Client: A methionine lies among charged side chains on one helix of my target, the archaeal HTH-type transcriptional regulator RutR, and my minibinder covers it.

The target is: MNETEQRILNAAMKVFSEDGFEGARTRKIAELAGVNEVTLFRKFQSKENILRVVMMKNRDIVLQALDTVFLNENRANFQVNLHSLCENIMKIIEERIDMMIILIAESRKKPEIAGILAPVPEMILMRLTDYFEQQQKQGKMRNVNPRVAALDCISYFFYSNLLRRMLRDNNSSGSKEEFEAFIDVFLNGIESKDKNMNG

The starting binder is: MTKEELKEFGLKRFQERLKEEEEEHGPLTPRELRFANTYLDFQKNLYAKEPDGSPEIKELFVESLERYMENFREARRKNREEEKK

This is the structural model for those sequences.
Amino acid sequence: MNETEQRILNAAMKVFSEDGFEGARTRKIAELAGVNEVTLFRKFQSKENILRVVMMKNRDIVLQALDTVFLNENRANFQVNLHSLCENIMKIIEERIDMMIILIAESRKKPEIAGILAPVPEMILMRLTDYFEQQQKQGKMRNVNPRVAALDCISYFFYSNLLRRMLRDNNSSGSKEEFEAFIDVFLNGIESKDKNMNG
Amino acid sequence: MTKEELKEFGLKRFQERLKEEEEEHGPLTPRELRFANTYLDFQKNLYAKEPDGSPEIKELFVESLERYMENFREARRKNREEEKK
């Protein structure tokens, strides 16, 4: 995209984030981008198309960042590698949570937008499943269903981020402690294997 | 550009970029090649669902593949630096 088009999309993301889709005014987008409304509509045709293109671009940025995390997997043991992988994925999700909130808020009214989010969890599921399959082949992870293991991680990633944001968290340090506890439970399970030596 | 023309353009460009990366910094591993090809297929399928032929969709598709390749090359560069340590 040329420089003018990129300015329009960047301005639109700001306005959508601040005002919501229905409250967003194309005149405000045009002013922020340094263009007139005629230029904006000539390129993008409608406010709805602007939203769609902005969201597709941001989705693609997230997908690309996720692949980079998986390509850079470290060479440490499984626990350290999994911890790093999960932490980096969560950071990528957090950096784009405003986009996700916009899409969730609009998805009920705009079915064509609802599908834009789906590729993100699909990519994570595919890459984590592949990662776990490779760990099983190397003898580092036992023979459990690797897709279900990946779904467990994904469930934590999205629930933790969305719930924390929706509940207006008081910004305690509990999120880091929660993540560490998740990793421990995921790796070790919750059933006691050593019942206090039962005497 | 039609959906088929967009697919052909994007595929050709993406393969050229992979070849350039291999020429500059060595062959891709099977895993790296699988990642790149999976991303290309994923994006082709996503963009096939969009309204046909619009210039902004064509531009976004090409931009997506170029950005992926930039990130892909950067990831390989960082791995080379880690191996030097």

Consultant: That is the target's M56, in a mostly helical site met by the binder's second and third helices and their connecting loop. Every structure and binding change here is a computational prediction, not an observation. Each mutant is compared with the reference, the best design so far.

Client: In the binder's second helix, Y39 rests on target L63 and hydrogen-bonds to Q64, while F42 contacts target L63, P119 and M123. Is Y39->E + F42->L predicted to bind worse?

Consultant: Yes, far worse. The glutamate only grazes target M123, and the leucine keeps just L63. Removing both rings probably leaves this greasy patch poorly covered, though their effects cannot be separated.

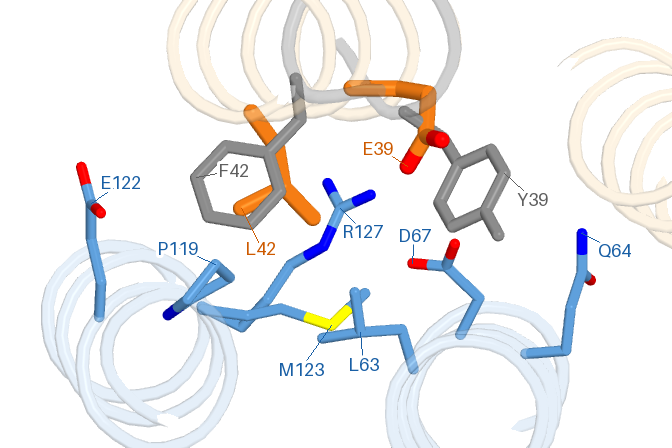
Y39->E + F42->L near target L63, Q64 and M123, with old side chains gray, new ones orange and target residues blue. In every panel, a dashed line is a polar contact in that particular model; a bond that most other predictions lack is treated as absent in the text.

Client: Suppose Y39->F + E83->L were present, the binder's E83 having no steady contact. Would you expect a poorer binder?

Consultant: No, about as good as before. Phenylalanine still lies against target L63 and Q64, and the leucine finds no lasting partner. The tyrosine's hydrogen bond appears dispensable when the ring remains.

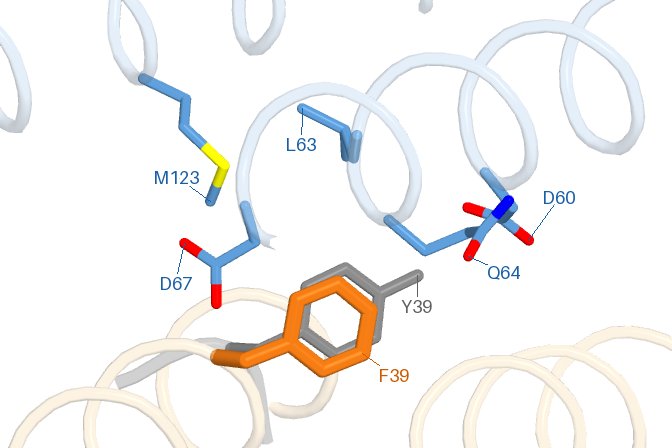
Y39->F beside target L63 and Q64.

Client: Binder Y47 touches target M56 and hydrogen-bonds to D60; binder S64 hydrogen-bonds to target D60 and Q64. Would Y47->M + S64->Q help or hurt?

Consultant: Neither, really, in the model. The methionine makes no steady contact, while the glutamine leans on target D60 and bonds to Q64. New hydrogen bonds elsewhere, including binder T38 to target R127, may offset the losses.

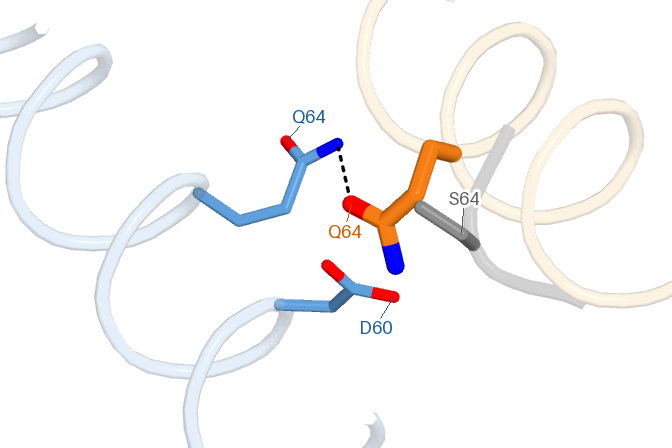
S64->Q with target D60 and Q64.

Client: Returning to the binder's two rings over target L63, is Y39->R + F42->Y a predicted upgrade?

Consultant: No, a large downgrade. The arginine forms a salt bridge with target D67, and the tyrosine bonds to the P119 backbone and touches M123 and M126. Neither covers L63, which suggests that added polar contacts cannot replace that nonpolar packing.

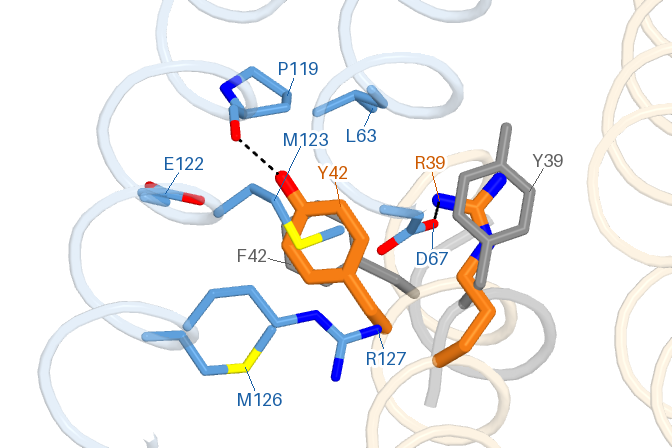
Y39->R + F42->Y among target L63, D67, P119 and M123.

Client: Binder R34 forms a salt bridge with target D130. Binder R67 contacts target I61 and Q64, near the like-charged K57. Is R34->K + R67->W expected to bind worse?

Consultant: No, about equally. The lysine loses the bridge, and the tryptophan settles against target K57. Either neither arginine matters much, or easing the repulsion balances the loss.

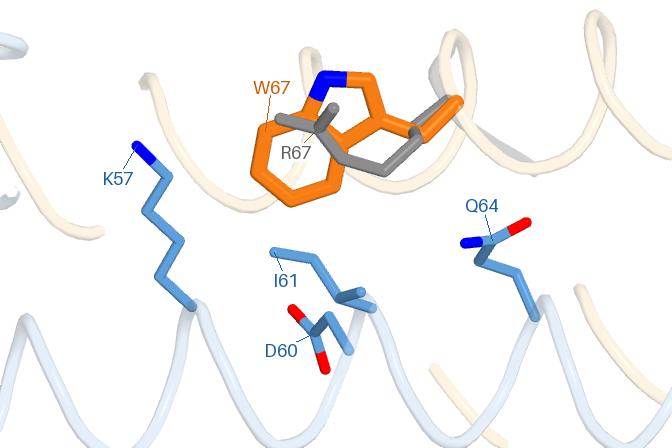
R67->W near target K57, I61 and Q64.

Client: Suppose F42->V + R73->K were present. Binder F42 spans target L63, P119 and M123, while R73 has no steady partner. Would the model show a poorer binder?

Consultant: No, a better one, which becomes the reference. The valine only brushes target M123, and the lysine stays unengaged, so the contacts do not explain the gain. A smaller side chain may let the helix sit more comfortably, but neither mutation is isolated.

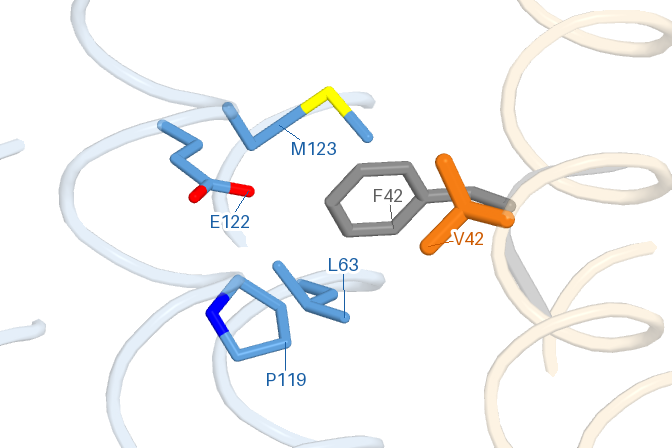
F42->V facing target L63, P119 and M123.

Client: Binder F35 nestles among target D67, F70, L71 and R127, and binder N71 grazes target Q64 and T68. Would F35->I + N71->I help or hurt?

Consultant: Hurt, by prediction. I35 keeps the same partners, and I71 presses on target Q64 and T68. Placing a hydrocarbon against those polar groups may be costly, and binder R31 also loses a salt bridge to target D130.

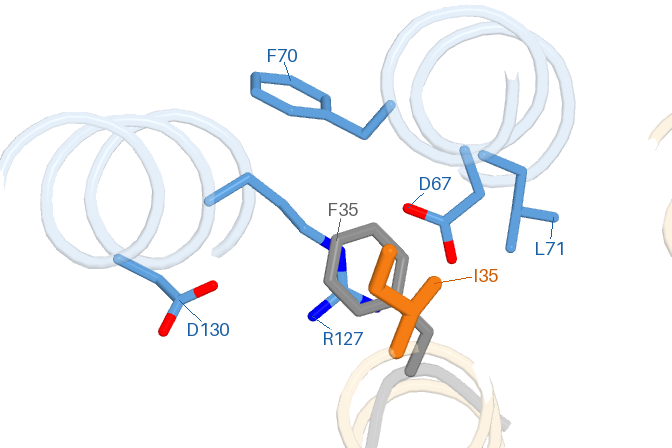
F35->I among target D67, F70, L71 and R127.

Client: In the binder's loop, E50 pairs with target R52 and touches M56. With binder N71 again only grazing the target, is E50->Q + N71->I an upgrade?

Consultant: No, a large predicted downgrade. The glutamine retains both partners, with a hydrogen bond replacing the salt bridge. I71 again meets target Q64 and T68, and its presence in two weaker mutants makes it a suspect.

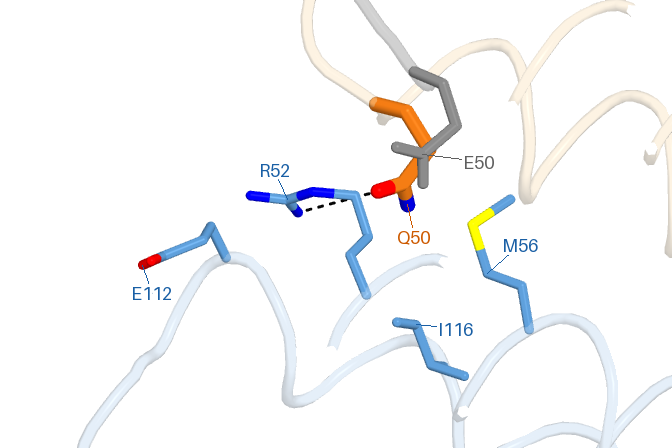
E50->Q beside target R52 and M56.

Client: Binder L46 lies against target R59 and P119, and binder E63 touches target M1 and bonds to its backbone. Is L46->E + E63->D going to bind worse?

Consultant: No, it is predicted to bind better, and both mutations enter the reference. E46 preserves the leucine's contacts and adds a salt bridge to target R59, while D63 keeps the backbone bond. The bridge is the likelier cause, since glutamate offers both a short hydrocarbon stem and a complementary charge.

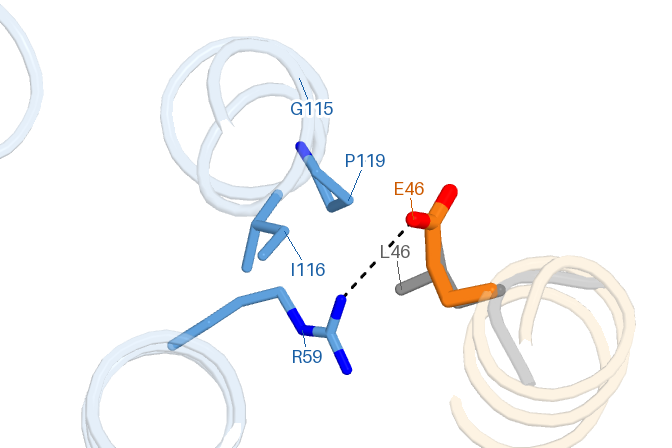
L46->E near target R59 and P119.

Client: Suppose E56->T + K78->P were present. The binder's loop residue E56 hydrogen-bonds to target N49, and its K78 skims target N72. Would it become a poorer binder?

Consultant: Yes, a far poorer one by prediction, with no reliable placement on the target, so new contacts are unknown. Proline lacks the backbone hydrogen that helices depend on and may disrupt the third helix, though the threonine could contribute.

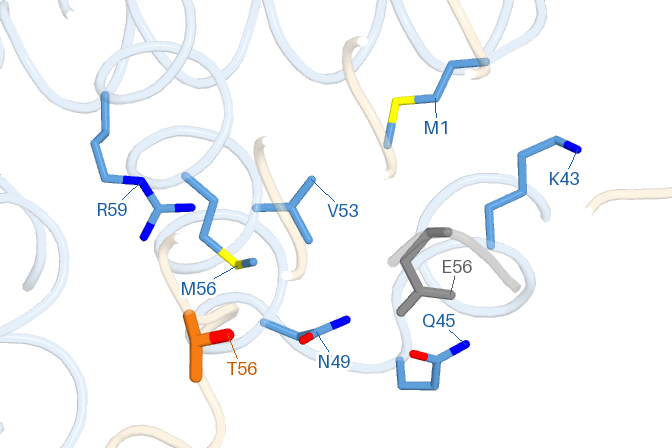
E56->T near target N49 and V53, with the mutant laid onto the earlier design's pose.

Client: Would F35->I + E56->I help or hurt, given binder F35's place by target F70 and L71, and binder E56's bond to target N49?

Consultant: Neither, really, as modelled. I35 again keeps its neighbors, while I56 reaches target M1, E5, F44 and V53. Isoleucine seems tolerable at 35, adding to the suspicion of N71->I, although a gain at 56 could mask a loss.

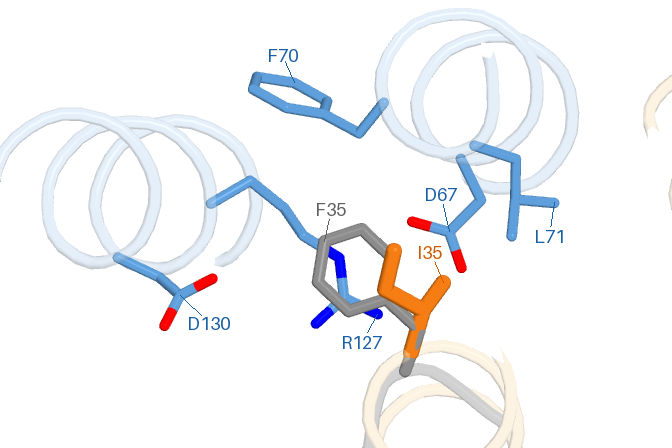
F35->I with target D67, F70, L71 and R127.

Client: In the binder's third helix, R67 rests on target Q64, and A75 just reaches target L71 and N72. Is R67->A + A75->F an upgrade?

Consultant: No, more of a sidegrade in the predictions. The alanine nearly lets go of target Q64, while the phenylalanine lies against L71 and N72. These changes may cancel, or both positions may matter little.

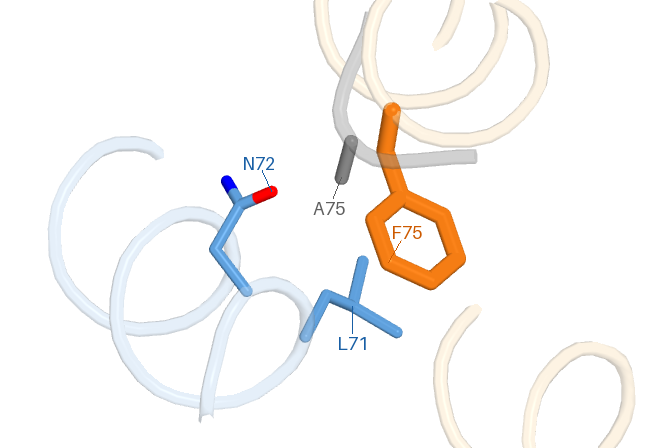
A75->F beside target L71 and N72.

Client: Binder E50 still pairs with target R52, and binder E59 touches target M1 near the like-charged E5. Is E50->Q + E59->D predicted to bind worse?

Consultant: No, about equally. The glutamine hydrogen-bonds to target R52 and keeps M56, while the aspartate leaves M1 but stays near E5. Charge at 50 looks optional, again implicating N71->I in the earlier loss, albeit on a different reference.

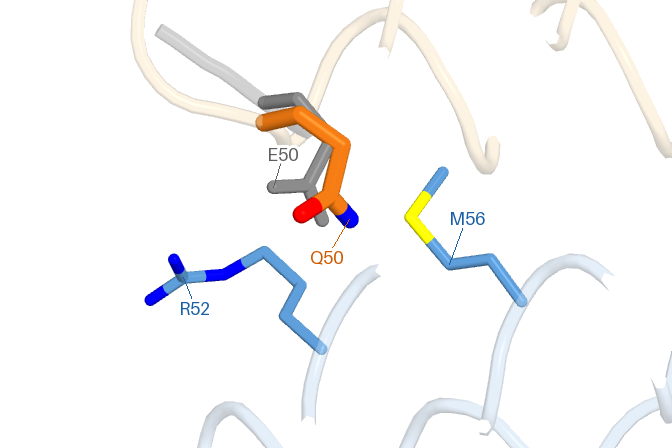
E50->Q next to target R52 and M56.

Client: Suppose Q43->N + E83->P were present. Binder Q43 hydrogen-bonds to target D60, and binder E83 sits near the like-charged target E73. Would you expect a poorer binder?

Consultant: Yes, a poorer one. The asparagine keeps the bond and the proline has no steady contact, so the interface offers little explanation. The shorter amide may strain to reach, or proline may fray the helix end.

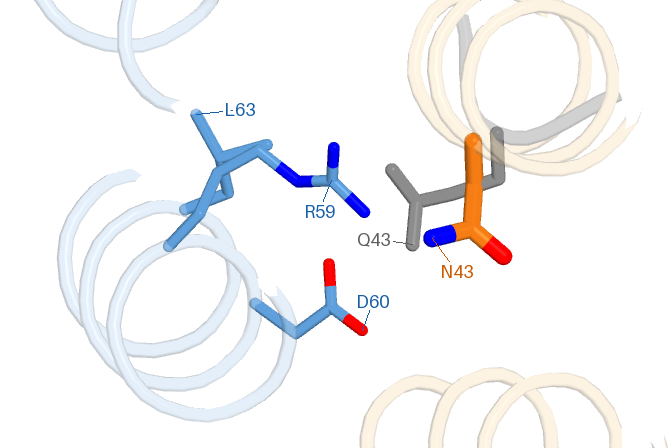
Q43->N near target R59, D60 and L63.

Client: Binder E46 and E50 form salt bridges with target R59 and R52, respectively. Would E46->V + E50->W help or hurt?

Consultant: Hurt, and badly, according to the model. The valine touches target M56 and R59, and the tryptophan spreads over R52, V53 and M56. Both bridges vanish, and binder I57 loses target M56. Losing the R59 pairing, crowding by tryptophan, or both could be responsible.

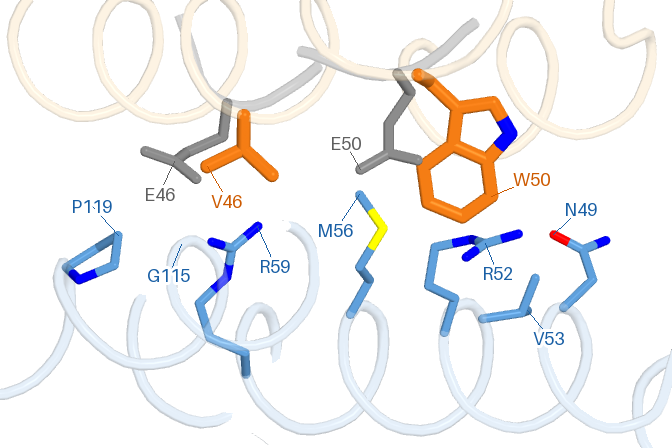
E46->V + E50->W around target R52, V53, M56 and R59.

Client: With binder R34 paired to target D130, and binder E59 by target M1 and E5, is R34->Y + E59->S an upgrade?

Consultant: No, a predicted sidegrade. The tyrosine only skims target M126, R127 and D130, while the serine bonds to the M1 backbone and removes the repulsion with E5. Once more, R34's bridge seems expendable.

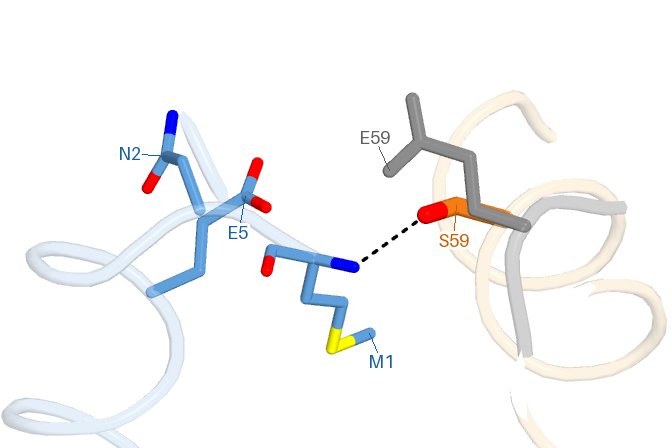
E59->S beside target M1, N2 and E5.

Client: Is R34->H + S64->Y going to bind worse? Binder R34 has that D130 bridge, and binder S64 bonds to target D60 and Q64.

Consultant: Yes, worse in the model. The histidine hydrogen-bonds to target D130, and the tyrosine reaches the backbone of target M56 and K57, giving up serine's bond to D60. Since 34 tolerates other replacements, I suspect the ring is too bulky at 64, where flexible glutamine fits.

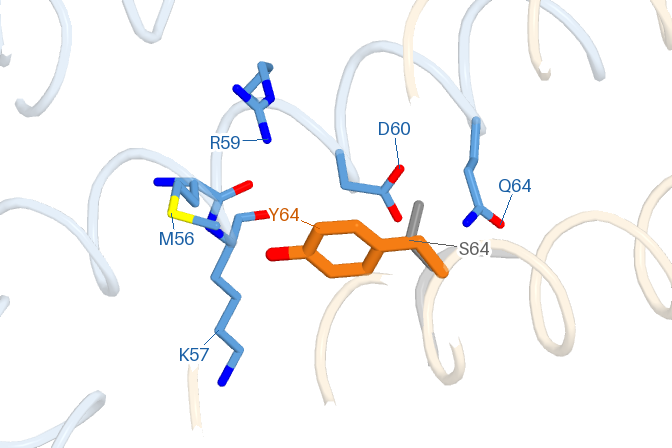
S64->Y among target M56, K57, D60 and Q64.

Client: Suppose E50->V + E56->F were present, replacing the loop glutamates that engage target R52 and M56, and target N49, respectively. Would the model show a poorer binder?

Consultant: No, a better one, and it becomes the reference. The valine keeps target M56, and the phenylalanine tucks against target M1, E5, K43 and F44. Binder P55 also gains contact with target F44 and N49. The ring probably anchors the loop, though isoleucine there brings no net gain and the valine may share the credit.

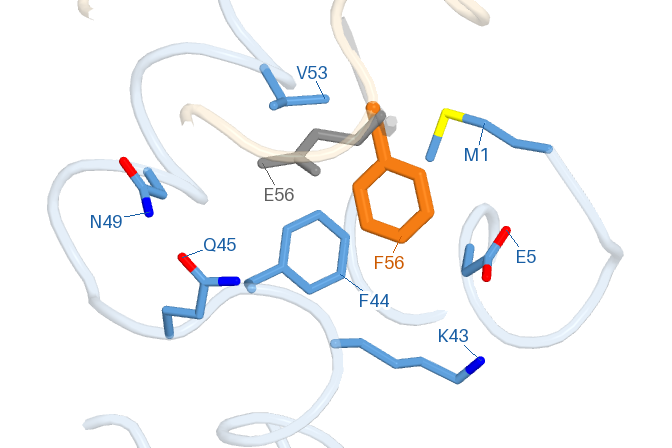
E56->F among target M1, E5, K43 and F44.

Client: Which design comes out best overall?

Consultant: That one, carrying F42->V + L46->E + E50->V + E56->F + E63->D + R73->K. It is predicted to bind far better than the start, with a confidently modelled interface.

Its sequence is: MTKEELKEFGLKRFQERLKEEEEEHGPLTPRELRFANTYLDVQKNEYAKVPDGSPFIKELFVDSLERYMENFKEARRKNREEEKK

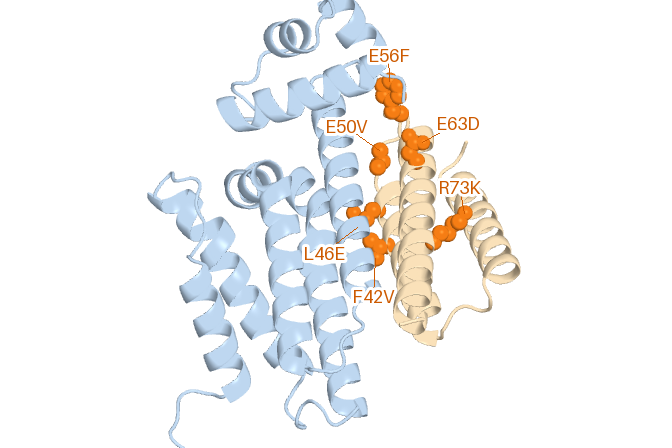
The whole final complex, with the target pale blue, the binder pale orange and side chains that differ from the start as orange spheres.

Client: So what does this target want from a binder?

Consultant: The predictions favor a hydrophobic residue at binder 35 against target F70 and L71, a ring at 39 over target L63, and a small valine at 42. They favor glutamate at 46 opposite target R59, with a modest side chain at 50 on target M56 and phenylalanine at 56 beside target F44. Binder Q43, Y47 and S64 supply hydrogen bonds to target D60, while 34, 59 and 67 appear forgiving.

They disfavor charge at binder 39, tryptophan at 50, tyrosine at 64, isoleucine at 71 and proline in the third helix. Because the mutations come in pairs, each preference is an inference, and extra contacts alone do not ensure better predicted binding.